Engineer: The target is a DUF2132 domain-containing protein, or possibly one domain of it. Its sequence: MSMTSKDPLHGITLEKLLIELVDHYGWDGLAKRIDIRCFKSDPSIKSSLSFLRKTPWAREKVEALFIQMRQG

The starting antibody Fv, numbered sequentially along each chain: VH: QVQLVQSGPEVKKPGASVKVSCKASGYSFLEFPTSWVRQAPGQGLEWLGWILAFRGRTNYAQKFQGRVTMTTDTSTSTASMELRSLRSDDTAVYYCARLVERESPDDPGIQVLYLDPWGQGTLVTVSS VL: DIQMTQSPVSLSASVGDRVTITCRASQSISKYLNWYQQKPGRAPKLLIYYASNLHTGGPSRFSGRGSETEFSLTISSLQPEDFATYYCQQLNISSSTFGQGTKLEIK

Predicted starting complex, target first:
Amino acid sequence: MSMTSKDPLHGITLEKLLIELVDHYGWDGLAKRIDIRCFKSDPSIKSSLSFLRKTPWAREKVEALFIQMRQG
Amino acid sequence: QVQLVQSGPEVKKPGASVKVSCKASGYSFLEFPTSWVRQAPGQGLEWLGWILAFRGRTNYAQKFQGRVTMTTDTSTSTASMELRSLRSDDTAVYYCARLVERESPDDPGIQVLYLDPWGQGTLVTVSS
Amino acid sequence: DIQMTQSPVSLSASVGDRVTITCRASQSISKYLNWYQQKPGRAPKLLIYYASNLHTGGPSRFSGRGSETEFSLTISSLQPEDFATYYCQQLNISSSTFGQGTKLEIK
Repeated sequence: MSMTSKDPLHGITLEKLLIELVDHYGWDGLAKRIDIRCFKSDPSIKSSLSFLRKTPWAREKVEALFIQMRQG
Repeated sequence: QVQLVQSGPEVKKPGASVKVSCKASGYSFLEFPTSWVRQAPGQGLEWLGWILAFRGRTNYAQKFQGRVTMTTDTSTSTASMELRSLRSDDTAVYYCARLVERESPDDPGIQVLYLDPWGQGTLVTVSS
Repeated sequence: DIQMTQSPVSLSASVGDRVTITCRASQSISKYLNWYQQKPGRAPKLLIYYASNLHTGGPSRFSGRGSETEFSLTISSLQPEDFATYYCQQLNISSSTFGQGTKLEIK
């Protein structure tokens, strides 16, 4: 299985991935789908990136939701 | 609304295999693992394992290693569990459930896990 | 493997009674303990998660407490719809074990 050109996360930074999710769902929609504090309390790209970079289980959920969003 | 709908009841002979399916709706199927739990007649709950469609990750209960295979089909949001080499004591209702992973309301950054919702259950009867 | 032992195994009570069901883990599980309610012929339903957090929409008469190895579920005033079997569950990403269940019957 070739993963580089077909990997939906290839070349996408966590920041860009999160921006697209917020653009698509809004903060409220994102919080409804992923139950973490940084999406509910004074949400921002900066604070959410800080949490996700240090929280692997939450980052995995965000990545999975991004791929789900792209598949429609 | 979040729901899981399972395939219908099965009757099997010892030595056969059974595959139970579970269709998810109302949530991101890739994000949340699907867990499988069974309940023999008049007995308690027994965990079989979980599967996460994202990256195809599985974790099987040790008792079922070698006999159970879990799969997903992301295009239909369907998880399936196959149990092989059936015995009469495999007769049970088999449930799928969404494994929820969230931040603890009490302790920041702490991951908590629980099963919600559950499918309606699938009766599998194994008899000679 | 972690063993979860519930007590009592069954119990009879009247509407309006205060009931406590206990769950003991064979080793510390911090607060990673859930409670489920199951009525005959139905799937279990989440009631309490992370030892003490009532699931959304659950009745306030249910409360959970405990940590490490000792946990309890309390129903402050039994209602007719509370007669069911209750299961505790230890759950982490690697494994899960349920208690054997406590059947709560109408007296």

Where is the site?

Analyst: Mainly along the target's helix from W57 to Q68, and across R33 to R37. Every structure and outcome here is computed, not measured.

Engineer: The start is our template. In CDR-H1, heavy S28 grazes target L65 and Q68, and heavy F32 grazes R33 and K61. Does heavy S28→A + F32→L hurt binding?

Analyst: Yes, predicted binding falls sharply, so the template stays. The variant has no reliable pose, and such faint original contacts don't explain the loss.

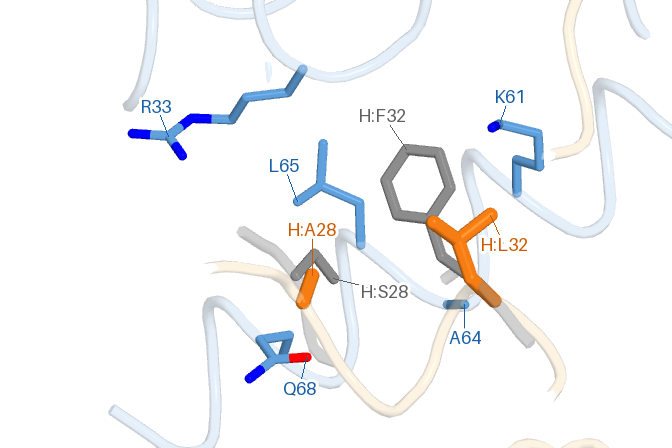
Heavy S28→A + F32→L, with old side chains gray, new ones orange, and target R33, K61, L65 and Q68 blue. Only one of the repeated predictions is pictured each time, with dashes for its possible hydrogen bonds; the discussion ignores those that don't recur across predictions.

Engineer: Heavy Q111 in CDR-H3 rests against target W57, while light I93 in CDR-L3 has no lasting contact. Is heavy Q111→P + light I93→R worth it?

Analyst: Probably, yes. A gain is predicted, and this becomes the template. Heavy P111 keeps the W57 contact, while light R93 reaches W57 and forms a salt bridge with E60. Either a stiffer loop or the new charge pair could be responsible.

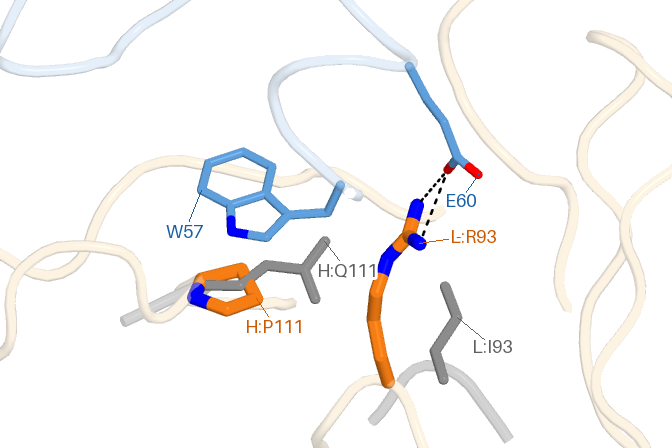
Heavy Q111→P + light I93→R near target W57 and E60.

Engineer: Heavy L52 in CDR-H2 brushes target E60, and heavy G109's backbone hydrogen-bonds to W57. I only have budget for improvements. Does heavy L52→V + G109→P qualify?

Analyst: It doesn't; predicted binding drops steeply, with no dependable pose. Proline restricts the backbone and lacks an amide hydrogen, which may disrupt CDR-H3, though the valine could also contribute.

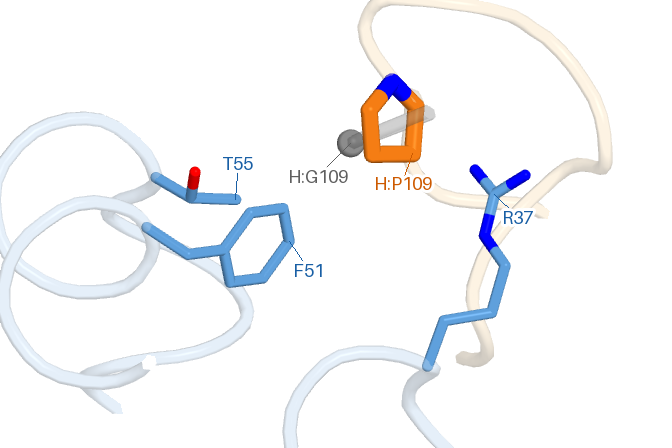
Heavy G109→P near target R37, F51 and T55.

Engineer: Heavy E31 in CDR-H1 lies against target K61 and salt-bridges to it. Does heavy E31→V outperform the template?

Analyst: Yes, it is predicted to, and it becomes the template. Valine nestles against target K61, A64 and L65, with a backbone hydrogen bond to K61. This largely nonpolar patch apparently rewards a compact hydrophobic group more than a charge pair.

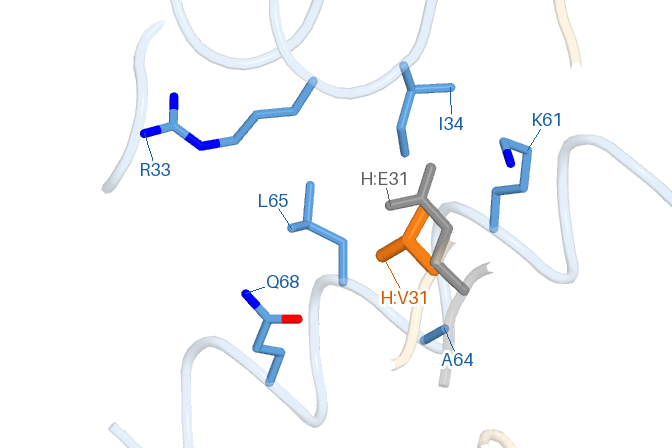
Heavy E31→V beside target K61, A64 and L65.

Engineer: Heavy E103 in CDR-H3 touches target I36, R37, F51 and W57. It pairs backbones with D35, hydrogen-bonds to R37's backbone and salt-bridges to its side chain. Is binding enhanced by heavy E103→D?

Analyst: No, the prediction is essentially unaltered, so we keep glutamate. The shorter aspartate gives up F51 and the D35 bond but retains both polar links to R37, suggesting those matter more.

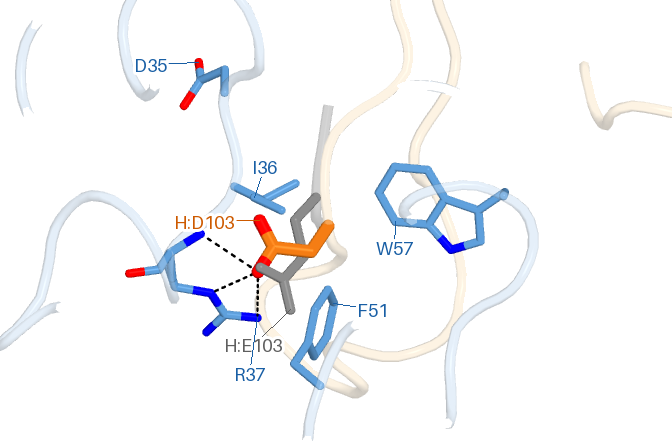
Heavy E103→D among target D35, I36, R37, F51 and W57.

Engineer: I need something at least as good as the template. Heavy E103 holds target R37, and heavy P105 just skims it. Does heavy E103→I + P105→G clear that bar?

Analyst: No, it is predicted to fall far short. Isoleucine keeps target D35, I36 and F51 but loses R37 and W57. Glycine makes no stable contact, and heavy S104's bond to R37 disappears. Lost charge and a looser loop are both plausible causes.

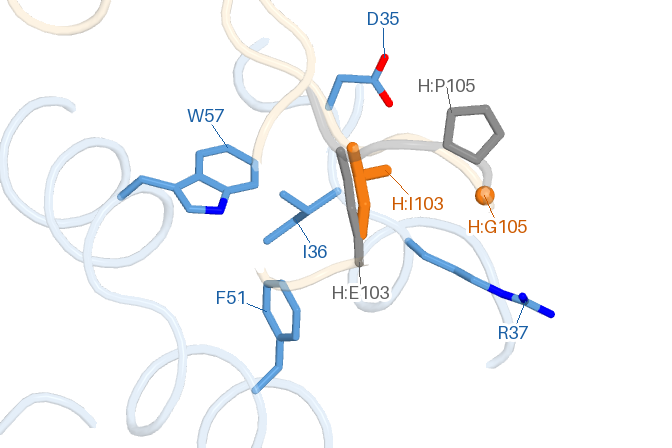
Heavy E103→I + P105→G near target I36, R37 and F51.

Engineer: Heavy E101 in CDR-H3 touches target W57 and salt-bridges to K61; light R93 touches W57 and salt-bridges to E60. Does heavy E101→D + light R93→G hurt?

Analyst: No, predicted binding is essentially unchanged, and the template stays. Aspartate preserves the contacts, while glycine loses them, so the light chain's salt bridge looks dispensable here.

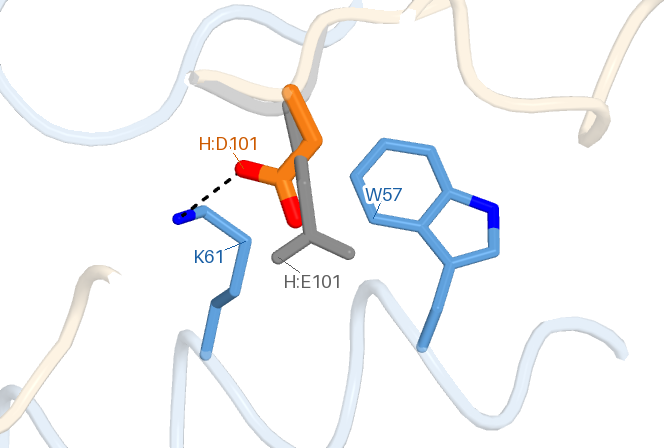
Heavy E101→D beside target W57 and K61.

Engineer: Heavy S28 now hydrogen-bonds to target Q68, and light R93 still meets W57 and E60. Is heavy S28→P + light R93→K worth trying?

Analyst: Probably; binding is predicted to rise, making this the template. Proline fits against target R33, L65 and Q68, and the backbones of heavy F29 and L30 regain hydrogen bonds to Q68. Lysine only grazes E60. Proline may brace CDR-H1, though its effect isn't isolated.

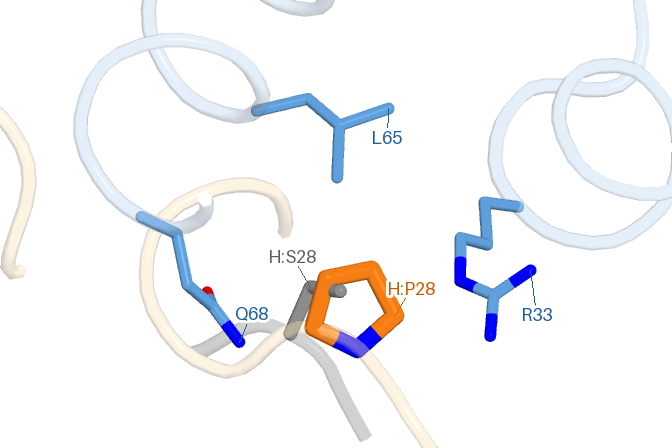
Heavy S28→P against target R33, L65 and Q68.

Engineer: Heavy L52 now leans on target E60, and heavy I110 in CDR-H3 brushes W57. Does heavy L52→A + I110→L earn a place in an improvements-only budget?

Analyst: It doesn't; predicted binding is flat. Alanine loses E60 and leucine still only brushes W57, so the E60 contact seems to add little.

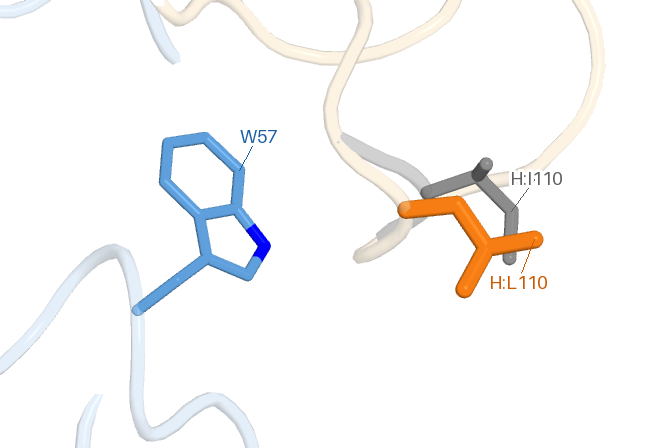
Heavy I110→L near target W57.

Engineer: With those same contacts to target E60 and W57 in place, does heavy L52→F + I110→A outperform the template?

Analyst: No, they are predicted to perform alike, so the template stands. Phenylalanine lies against E60 and alanine skims W57. Both positions appear tolerant of size changes.

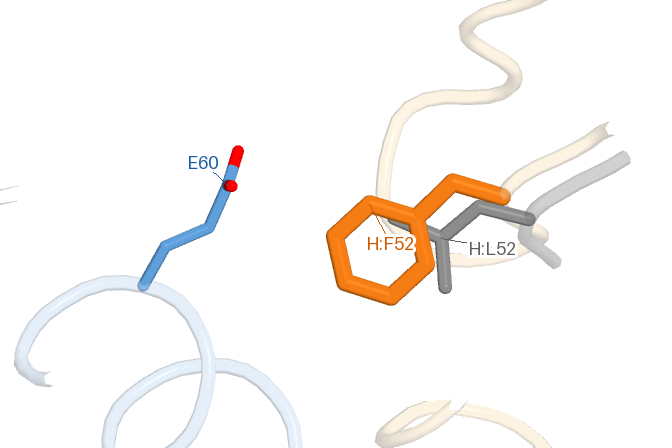
Heavy L52→F beside target E60.

Engineer: Heavy E103 salt-bridges to target R37, and heavy S104's backbone hydrogen-bonds to that residue. Does heavy E103→Y + S104→T enhance binding?

Analyst: No, predicted binding is diminished. Tyrosine touches the same residues but loses both polar links to R37, and threonine makes no lasting contact. Nearby, heavy P108 replaces G109 in bonding to W57. The weakened hold on R37 is a likely cause.

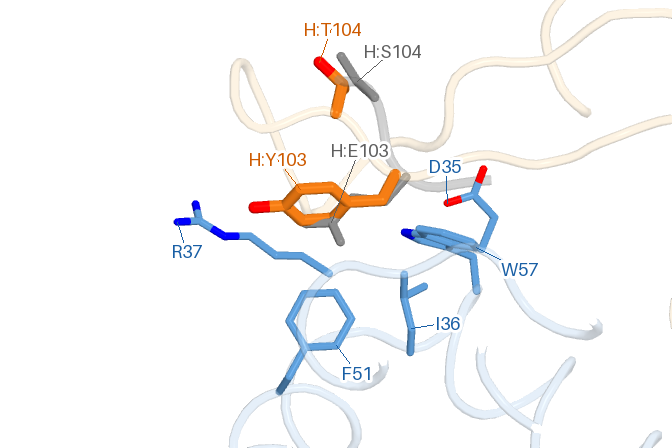
Heavy E103→Y + S104→T near target D35, R37, F51 and W57.

Engineer: Heavy L30 sits against target I67 and Q68, with a backbone bond to Q68. Is heavy L30→D at least as good as the template?

Analyst: No, it falls short in the prediction. Aspartate hydrogen-bonds to Q68 but loses the nonpolar contacts, and heavy F29 and V31 lose their backbone bonds to the helix. The surface around I67 probably needs hydrophobic cover.

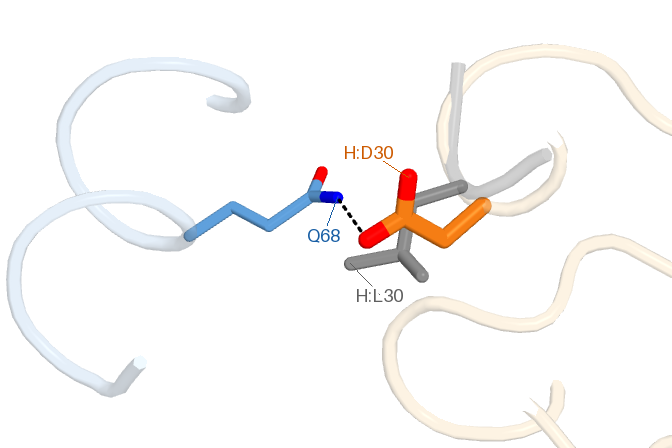
Heavy L30→D near target Q68, with the old binder laid onto the new pose.

Engineer: Heavy P28 touches target R33, L65 and Q68; heavy F54 in CDR-H2 covers E60, E63 and A64. Does heavy P28→V + F54→L hurt?

Analyst: Yes, binding is predicted to weaken. Valine keeps proline's partners, but heavy F29 and L30 lose their backbone bonds to Q68, and leucine misses E63. Less bracing or less coverage could each explain it.

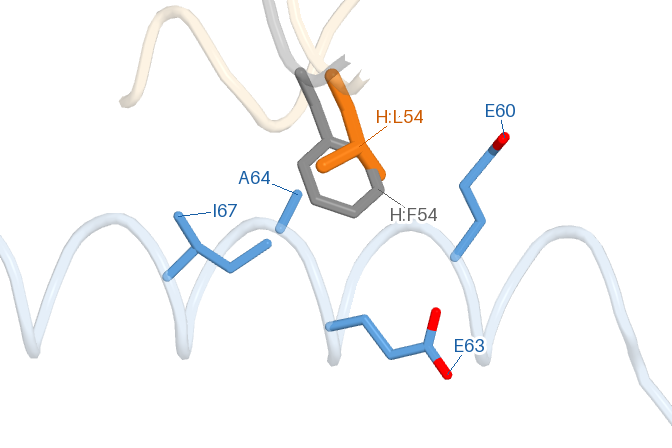
Heavy F54→L beside target E60, E63 and A64.

Engineer: Heavy R102 salt-bridges to target D35, though near the like-charged K40, and heavy E103 pairs with R37. Is heavy R102→H + E103→Y worthwhile?

Analyst: Probably not; a large fall is predicted. Histidine hydrogen-bonds to D35, but both salt bridges vanish, as do position 103's contacts with D35 and W57. The drop exceeds that of the other tyrosine variant, hinting that the arginine matters too.

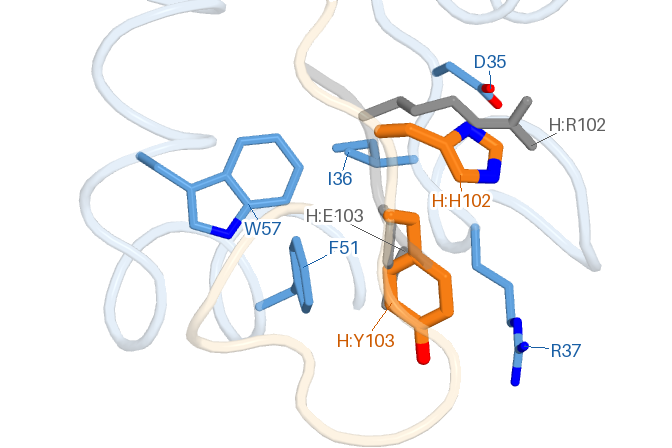
Heavy R102→H + E103→Y near target D35, I36, R37 and F51.

Engineer: Heavy E103 also lies against the target's aromatic F51 and W57. If I fund only gains, does heavy E103→W qualify?

Analyst: It doesn't; modelled binding goes down. Tryptophan touches the same residues, but the salt bridge and hydrogen bond to R37 go, along with heavy S104's bond. Bulk apparently cannot replace the carboxylate.

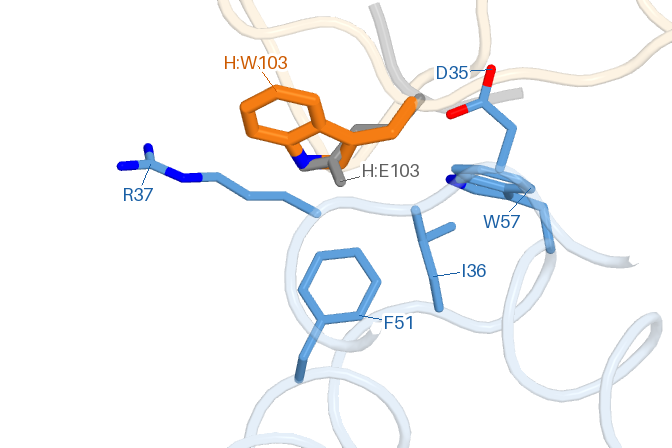
Heavy E103→W among target I36, R37, F51 and W57.

Engineer: Heavy V31 meets target K61, A64 and L65, and heavy P111 meets W57. Does heavy V31→L + P111→Q outperform the template?

Analyst: No, it is predicted to underperform badly. Leucine touches I34, A64 and L65 and keeps the backbone bond to K61 but no longer nestles against it. Glutamine still meets W57, while heavy E101 loses it. Crowding or a looser CDR-H3 may be responsible.

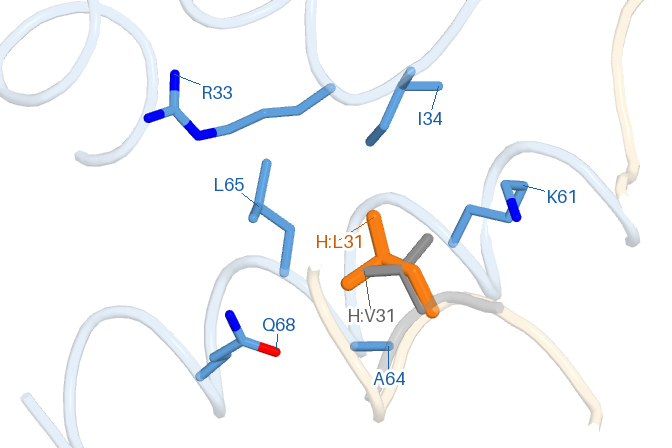
Heavy V31→L + P111→Q, shown at position 31 near target I34, K61, A64 and L65.

Engineer: Which design is best overall?

Analyst: The current template, carrying heavy S28→P + E31→V + Q111→P + light I93→K. It is predicted to bind far better than the start, with a confidently modelled interface.

Its sequence: VH: QVQLVQSGPEVKKPGASVKVSCKASGYPFLVFPTSWVRQAPGQGLEWLGWILAFRGRTNYAQKFQGRVTMTTDTSTSTASMELRSLRSDDTAVYYCARLVERESPDDPGIPVLYLDPWGQGTLVTVSS VL: DIQMTQSPVSLSASVGDRVTITCRASQSISKYLNWYQQKPGRAPKLLIYYASNLHTGGPSRFSGRGSETEFSLTISSLQPEDFATYYCQQLNKSSSTFGQGTKLEIK

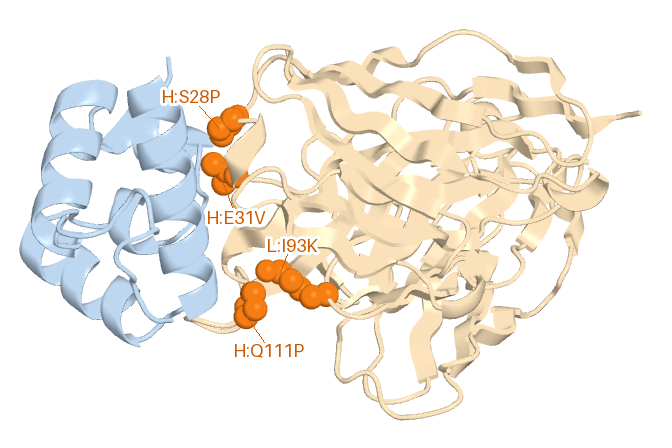
The final complex, with the target pale blue, the binder pale orange and side chains that differ from the start as orange spheres.

Engineer: What does this target want from a binder?

Analyst: The predictions favor nonpolar side chains along its helix: leucine at heavy 30 and valine at heavy 31, with support from paired edits for proline at heavy 28 and phenylalanine at heavy 54.

In CDR-H3, they favor an acid at heavy 103 facing target R37, and probably arginine at heavy 102 facing D35. The best design also keeps an acid at heavy 101 for K61, with heavy G109 and P111 beside W57. Heavy 52, heavy 110 and light 93 look more permissive.

They argue against an acid at heavy 30 or 31, an uncharged replacement at heavy 103 and, less certainly, proline at heavy 109.